The starting design is a helical minibinder of 79 residues that lays its first and third helices against a largely helical target, a TPR_2 tetratricopeptide repeat protein from Spirochaeta thermophila. Every structure and outcome here is computed, and no binding was measured.

Target: MSSHQEWDFSEIDALLQQGRYEEAIPLLQNILYEEPDHAGALHRLGVAFTESGRQGEAIKTLSFALKKEEKDPDIWEAYGCACYRRGKLEEAKEAFEKAVELFPYHASALRNLGVTLHVMKDFKASYRCLEKSREINPEDYLTLFALSNVCIHLKDFDQAREVLYQLLQLDIPEEIRKQAEITLLNVELYSKHP

Starting design: MTKEQIEEMAELFEELIKQAEKTEDPEEVKILKEAFREFLRLKDESDGGDDSDEDLLEIALYIADILSELALRSAIAAR

Here is the predicted structure of the unmutated complex.
């Protein structure tokens, strides 16, 4: 039975890049109707489910994808994101750790691991992961903002300020810019009252 | 904080709440409204003039922690 049908994901990938997840889902389900074991389609569907708030469906989809492609760091990262969004922090941490084990320079997996560790209150481990992510991709505003917040918890206000200044120089979503500006105001106030 | 910084922070909170209401994330709206309420309470106590620097630092770190939690919800992303 040949399963080597080459699918054109260009329309689906454009929808995903535009955040049009609900439109991508039926297109992906059509592909999976024809080829239920297609790891690339399962991966994309899991991401679309995660980003549209359907975390239970995302976890099931990505678990199945991992049975087919257990050494794919991008699928492990997507699985970790779904777990994180559902509040399964230990499972998310383990998934992101696996992604980083498979690809140590996976900047977004390192960012997501660092964010997960922050929420679990392991601020020193979070800092190490986020700094590694920043070294790989210094213009990832999500890494920079997460790093600034970890620095605040470690009371390294000088570095928090420097990271926030770097972040605010980038082209960032308005919501992130406003959150960073509030954070910077707080840092500037309390860096002078040790 | 200057009076100008306080008003700027209040405007930023209001814009964040407005954005959260548009995305229909009730947990985010709840978190933001609680943080804003605490910020306003602190502002009123500051006008009273008796808060210690330690009390103000603790509350600002609480507000920063709440804002960092919201940012981290956004930071877990496929990109």
């Amino acid at each position: 039975m040949s399963s080597h049908q080459e699918w054109d994901f260009s329309e689906i990938d454009a929808l995903l890049q535009q955040g049009r997840y609900e439109e991508a889902i039926p297109l992906l389900q059509n592909i999976l109707y024809e080829e239920p074991d297609h790891a690339g389609a399962l991966h994309r569907l899991g991401v679309a489910f995660t980003e549209s708030g359907r975390q239970g469906e995302a976890i099931k989809t990505l678990s199945f994808a991992l049975k087919k492609e257990e050494k794919d760091p991008d699928i492990w990262e997507a699985y970790g994101c779904a777990c994180y969004r559902r509040g399964k922090l230990e499972e998310a941490k383990e998934a992101f750790e696996k992604a980083v084990e498979l690809f140590p320079y996976h900047a977004s997996a390192l960012r997501n691991l660092g964010v997960t560790l922050h929420v679990m209150k392991d601020f020193k481990a979070s800092y190490r992961c986020l700094e590694k992510s920043r070294e790989i991709n210094p213009e990832d505003y999500l890494t920079l903002f997460a790093l600034s917040n970890v620095c605040i918890h470690l009371k390294d206000f000088d570095q928090a300020r420097e990271v926030l200044y770097q972040l605010l120089q980038l082209d960032i979503p308005e919501e992130i810019r406003k959150q960073a500006e509030i954070t910077l105001l707080n840092v500037e106030l309390y860096s002078k009252h040790p | 904080m200057t009076k100008e910084q306080i008003e700027e922070m209040a405007e930023l909170f209001e814009e964040l709440i407005k954005q959260a209401e548009k995305t229909e994330d009730p947990e985010e709206v709840k978190i933001l409204k609680e943080a804003f309420r605490e910020f306003l309470r602190l502002k009123d106590e500051s006008d009273g003039g008796d808060d210690s620097d330690e009390d103000l630092l603790e509350i600002a770190l609480y507000i920063a922690d709440i804002l960092s939690e919201l940012a981290l919800r956004s930071a877990i992303a496929a990109r």

The binder's Met9, Leu12, Phe13 and Leu16 cover the target helix running from Glu175 to Leu189. The binder's third helix stretches from target Tyr190, past Asn149, to Tyr84 and Val115. Each candidate is compared with the incumbent, the best design so far.

We begin with lysine in place of Gln5 and glutamine in place of Ser68. This variant's predicted affinity rises above the starting design's. Lys5 keeps its contact with target Leu185 and adds a salt bridge to Glu188, despite the like charge of nearby Lys192. Ser68 simply rested against target Asn149, whereas the longer glutamine hydrogen-bonds to it and reaches Ala146. Either edit could be responsible, and both enter the incumbent.

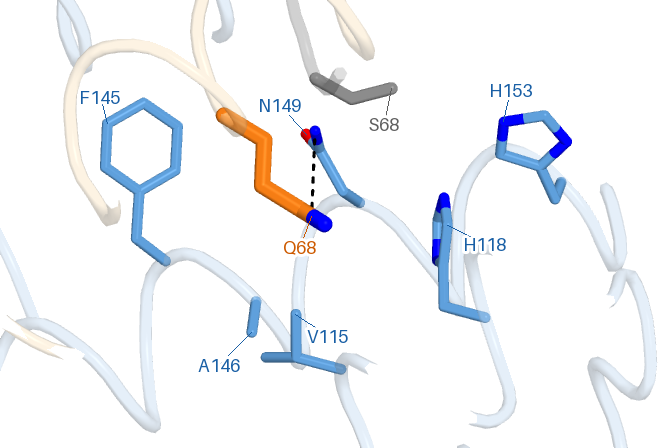
Glutamine in place of Ser68 near target Ala146 and Asn149, with the old side chain gray, the new one orange and target residues blue. Only one of the repeated predictions is pictured each time, with dashes for its possible hydrogen bonds; only those that persist from model to model count as bonds in the text.

Next come asparagine in place of Leu70 and valine in place of Leu72. In silico, the pair should lower affinity. Asn70 turns a marginal contact with target Gln179 into a hydrogen bond, but Val72 loses target Leu142 and keeps only Val115. The lost hydrophobic contact may outweigh the polar gain, and neither edit is kept.

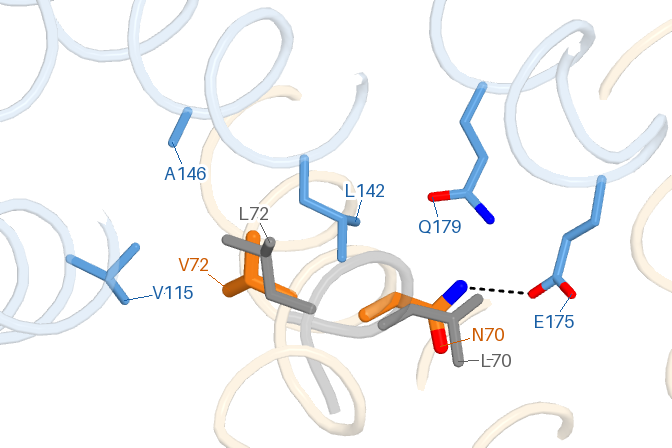
Asparagine in place of Leu70 and valine in place of Leu72, with target Val115, Leu142 and Gln179.

Now take tyrosine in place of Glu15 and glutamine in place of Leu56. Built into the incumbent, they are predicted to loosen binding. Tyr15 touches target Glu174 as well as Lys178, and Gln56 trades a faint contact with target His193 for Tyr190. However, binder Asp53 loses its hydrogen bond to His193, and tyrosine cannot complement Lys178's charge as glutamate can. Either might explain the decline, and the incumbent stays.

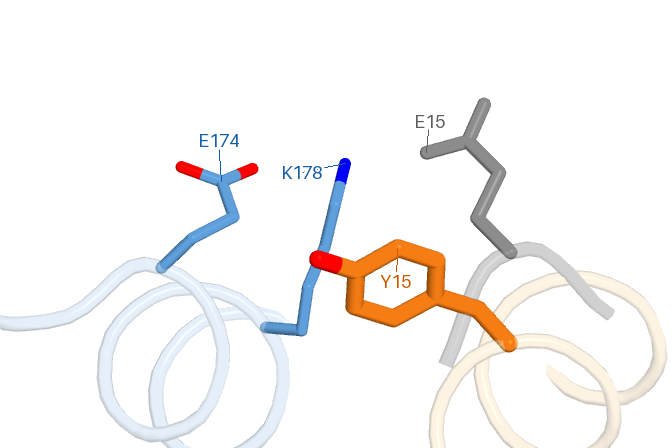
Tyrosine in place of Glu15, beside target Glu174 and Lys178.

Another candidate has lysine in place of Leu61, valine in place of Ile76, arginine in place of Ala77 and lysine in place of Ala78. Its predicted affinity sinks below the incumbent's. Arg77 forms a salt bridge with target Glu175, far from the residues the alanine grazed, while Lys78 makes only faint contacts. Val76 leaves the target's Tyr84, Asn112 and Val115, and Lys61 loses Ile152 and Tyr190. The helix end seems displaced, but no single edit can be blamed, and the set is dropped.

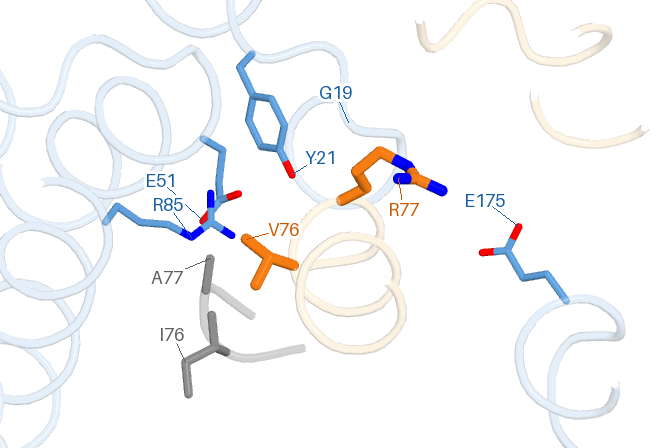
Valine in place of Ile76 and arginine in place of Ala77, with the old binder overlaid on the new pose near target Glu51, Arg85 and Glu175.

Consider methionine in place of Leu42, phenylalanine in place of Leu67, valine in place of Gln68 and leucine in place of Ala77. The modelled effect is lower affinity. Position 42 stays off the interface, and Leu77 gains target Val47, Thr50 and Cys81. But Phe67 loses target Ile182, Val68 cannot hydrogen-bond to Asn149, and the binder shifts, shedding first-helix contacts with Glu181 and Leu185. Gains at the tip apparently fail to cover these losses, so the incumbent stands.

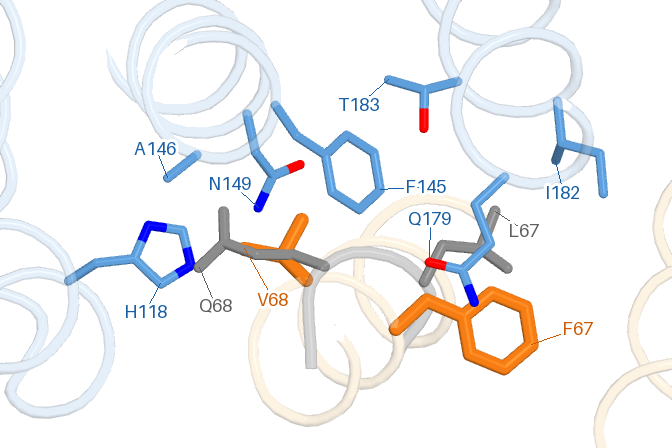
Phenylalanine in place of Leu67 and valine in place of Gln68, with target Phe145, Asn149, Gln179 and Ile182.

Then we have phenylalanine in place of Met9, serine in place of Asp65, valine in place of Ala71 and lysine in place of Ala77. Together they are predicted to preserve binding. In a shifted pose, Phe9 exchanges target Asn186 for Leu189, Val71 adds Gln179 and Lys77 meets Leu142. The short Ser65 gives up the aspartate's hydrogen bonds to target His118 and His153. Gains and losses may cancel, and nothing is carried forward.

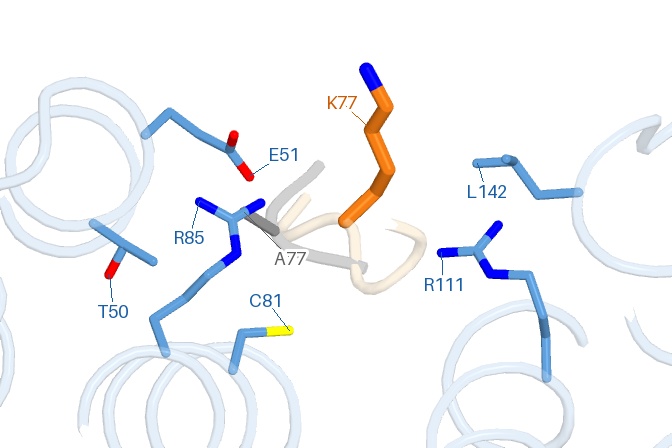
Lysine in place of Ala77, with target Glu51, Cys81, Arg85 and Leu142.

The next edit is glutamine in place of Ile63. Predicted affinity falls far below the incumbent's. The isoleucine only brushes target Asn186, yet with glutamine the complex can no longer be placed reliably. Contacts do not explain this; perhaps Ile63 supports the binder's own hydrophobic core. It stays.

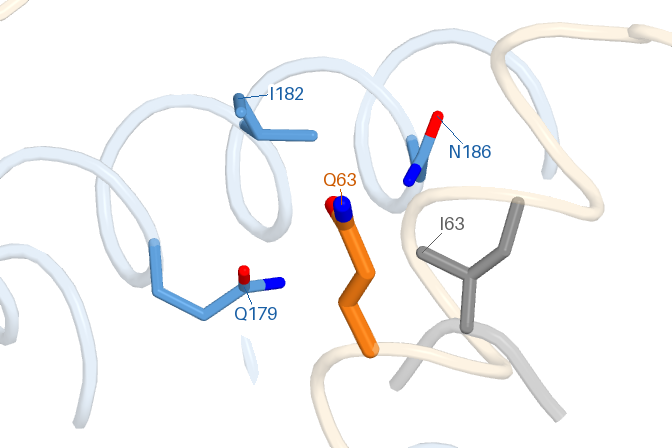
Glutamine in place of Ile63, near target Gln179, Ile182 and Asn186.

With glutamate in place of Asp53, computed affinity is essentially unchanged. The longer acid still touches target His193 but no longer hydrogen-bonds to it, while binder Ile76 regains target Cys81. That hydrogen bond looks dispensable, and the incumbent keeps its aspartate.

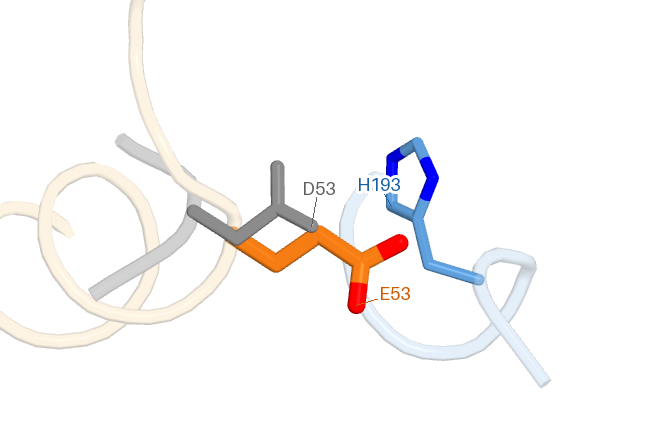
Glutamate in place of Asp53, beside target His193.

Now combine lysine in place of Glu8, leucine in place of Gln19, valine in place of Ile76 and lysine in place of Ala78. These are predicted to tighten binding greatly. Val76 keeps the isoleucine's target partners, Tyr84, Asn112 and Val115, and adds Cys81 and Phe96, suggesting that the smaller side chain seats more deeply. Lys8 still touches target Leu185 and reverses a negative charge near Glu181. Leu19 stays against target Glu175 without the old hydrogen bond, and Lys78 remains peripheral.

All four enter the incumbent, with no one edit singled out. Notice that Val76 and Lys78 also appeared in an earlier, losing combination: an edit's companions matter.

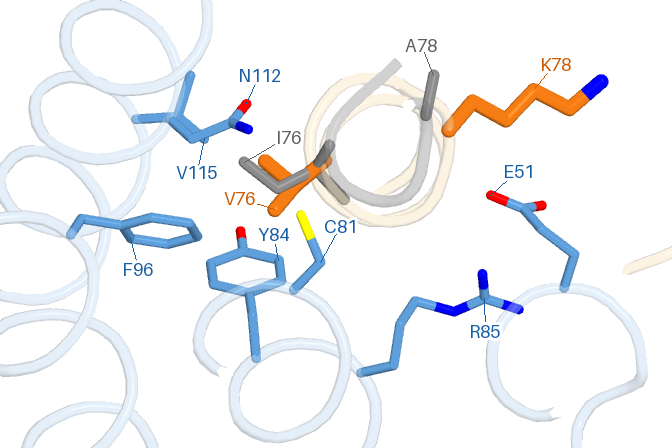
Valine in place of Ile76 and lysine in place of Ala78, with target Cys81, Tyr84, Phe96, Asn112 and Val115.

Glutamine in place of Lys5 restores a starting residue. This variant's predicted affinity drops below the incumbent's. Contact with target Leu185 survives, but the salt bridge to Glu188 goes. Because the edit is made alone, it suggests that this attraction outweighs any repulsion from target Lys192. Lys5 is retained.

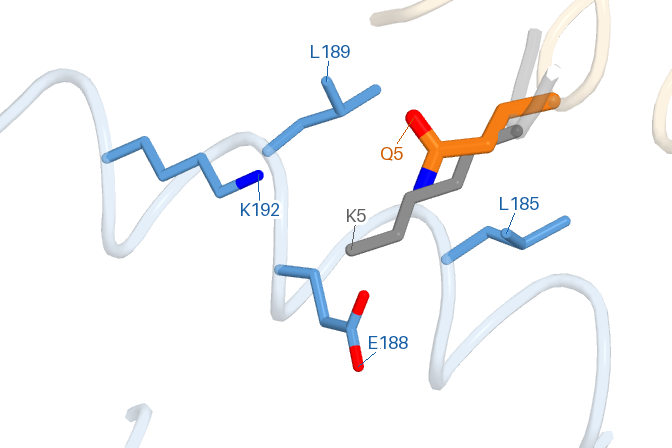
Glutamine in place of Lys5, with target Leu185, Glu188 and Lys192.

In silico, glutamate in place of Gln68 should lower affinity sharply. The glutamine lies against target Phe145 and hydrogen-bonds to Asn149 and Thr183; the glutamate exchanges all this for a hydrogen bond to His153. The shapes are nearly identical, but glutamate cannot donate hydrogen bonds and its charge is costly to bury, which plausibly explains the result. Gln68 remains.

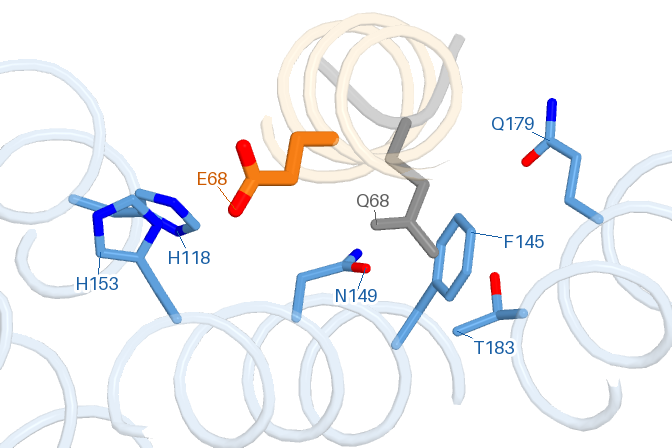
Glutamate in place of Gln68, with target Phe145, Asn149, His153 and Thr183.

Introduced into the incumbent, glutamate in place of Leu16 is predicted to loosen binding greatly. Leucine spans target Glu175, Lys178 and Gln179, whose side chains offer nonpolar stems beneath their polar tips. Glutamate keeps only Gln179, albeit with a hydrogen bond, and binder Leu12 also loses Lys178. This polar-looking patch seems to want hydrophobic cover, so the leucine stays.

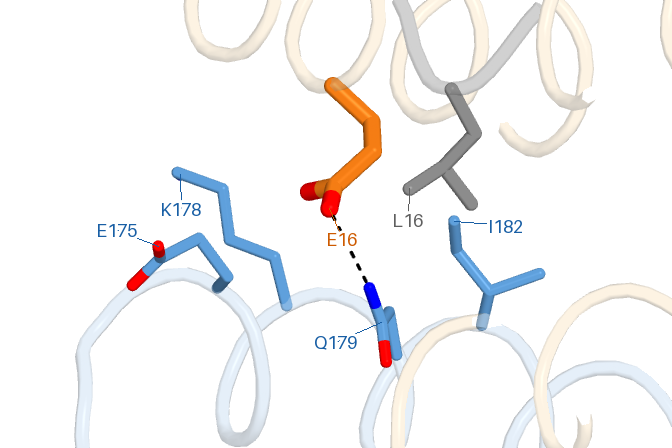
Glutamate in place of Leu16, with target Glu175, Lys178 and Gln179.

Take histidine in place of Leu57, glutamate in place of Ala64, serine in place of Glu69 and leucine in place of Arg73. Computed affinity ends up far below the incumbent's. His57 hydrogen-bonds to target Tyr190 but loses Leu189, and Glu64 bonds to Thr183 and Asn186. Ser69 makes no lasting contact, Leu73 gives up target Tyr84 for a backbone bond to Arg85, and binder Gln68 leaves Phe145. The new hydrogen bonds may not repay lost packing and a charge crowded into the interface. The set is discarded.

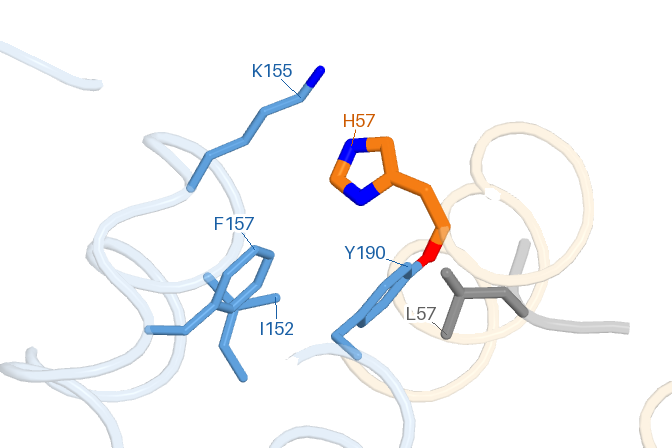
Histidine in place of Leu57, with the old binder overlaid on the new pose near target Lys155 and Tyr190.

Lysine in place of Leu61 now appears alone, and the model expects it to raise affinity. Leucine touched target Asn186 and Tyr190. Lysine lays its carbon chain along Leu189 and Tyr190 and hydrogen-bonds to the backbone of His193 and Pro194, at the target's C-terminus. The binder shifts, and its Lys8 gains a salt bridge to target Glu181. A long stem with a donor at its tip seems to suit this edge, although the same edit was part of a losing set on an earlier incumbent. This time it is carried forward.

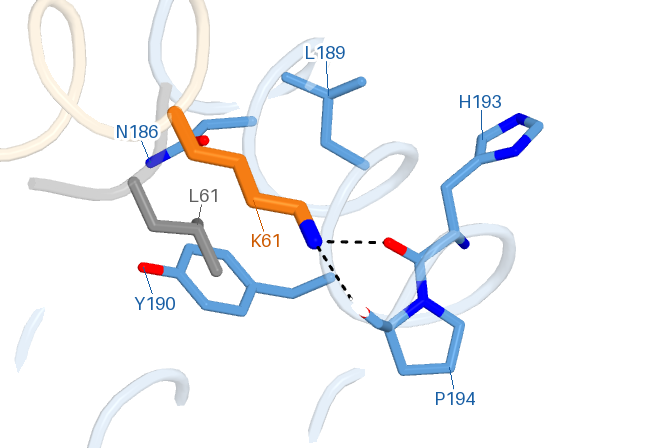
Lysine in place of Leu61, with target Leu189, Tyr190, His193 and Pro194.

Consider also arginine in place of Lys8, isoleucine in place of Leu12, proline in place of Glu58 and proline in place of Val76. The prediction is much looser binding. Arg8 touches target Leu185 but loses the Glu181 salt bridge, and Ile12 also loses Glu181. Pro58 gives up faint contacts with the target's tail, Pro76 vacates the valine's pocket, and the pose moves. Proline lacks the backbone hydrogen a helix needs, so distortion of the third helix is a likely contributor. None is kept.

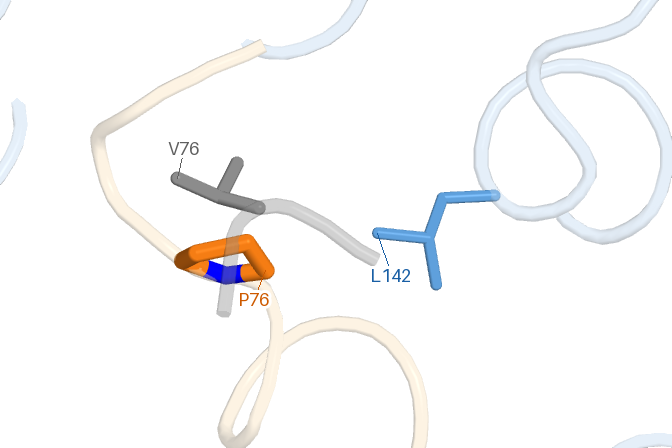
Proline in place of Val76, with the old binder overlaid on the new pose near target Leu142.

The best design overall is therefore the incumbent that acquired Lys61, which also carries Lys5, Lys8, Leu19, Gln68, Val76 and Lys78. Its interface is confidently modelled, and its predicted binding is far stronger than the starting design's.

Final design: MTKEKIEKMAELFEELIKLAEKTEDPEEVKILKEAFREFLRLKDESDGGDDSDEDLLEIAKYIADILQELALRSAVAKR

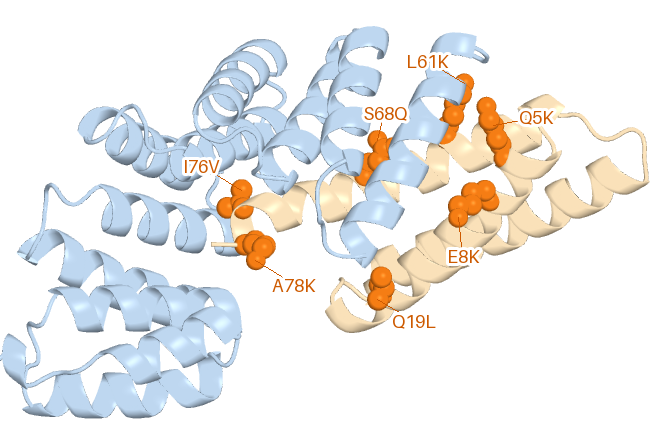
The final complex, with the target pale blue, the binder pale orange and side chains that differ from the start as orange spheres.

What does this target want? The predictions favor hydrophobic side chains at binder positions 9, 12, 13 and 16, covering target Ile182, Leu185 and the stems of Lys178 and Gln179. Alongside them, binder Lys5, Lys8 and Glu15 complement target Glu188, Glu181 and Lys178. On the binder's third helix, the predictions favor lysine at 61 to reach the target's terminal backbone and a neutral amide at 68 for target Asn149. Leucine at 72 covers target Val115, and a compact hydrophobic residue at 76 fills the pocket by Tyr84 and Phe96, though the evidence for these two comes from combined edits.

The predictions disfavor glutamate at binder positions 16 and 68, glutamine in place of Ile63 and, less certainly, prolines in the third helix. They also warn against giving up a well-seated side chain merely to add a hydrogen bond.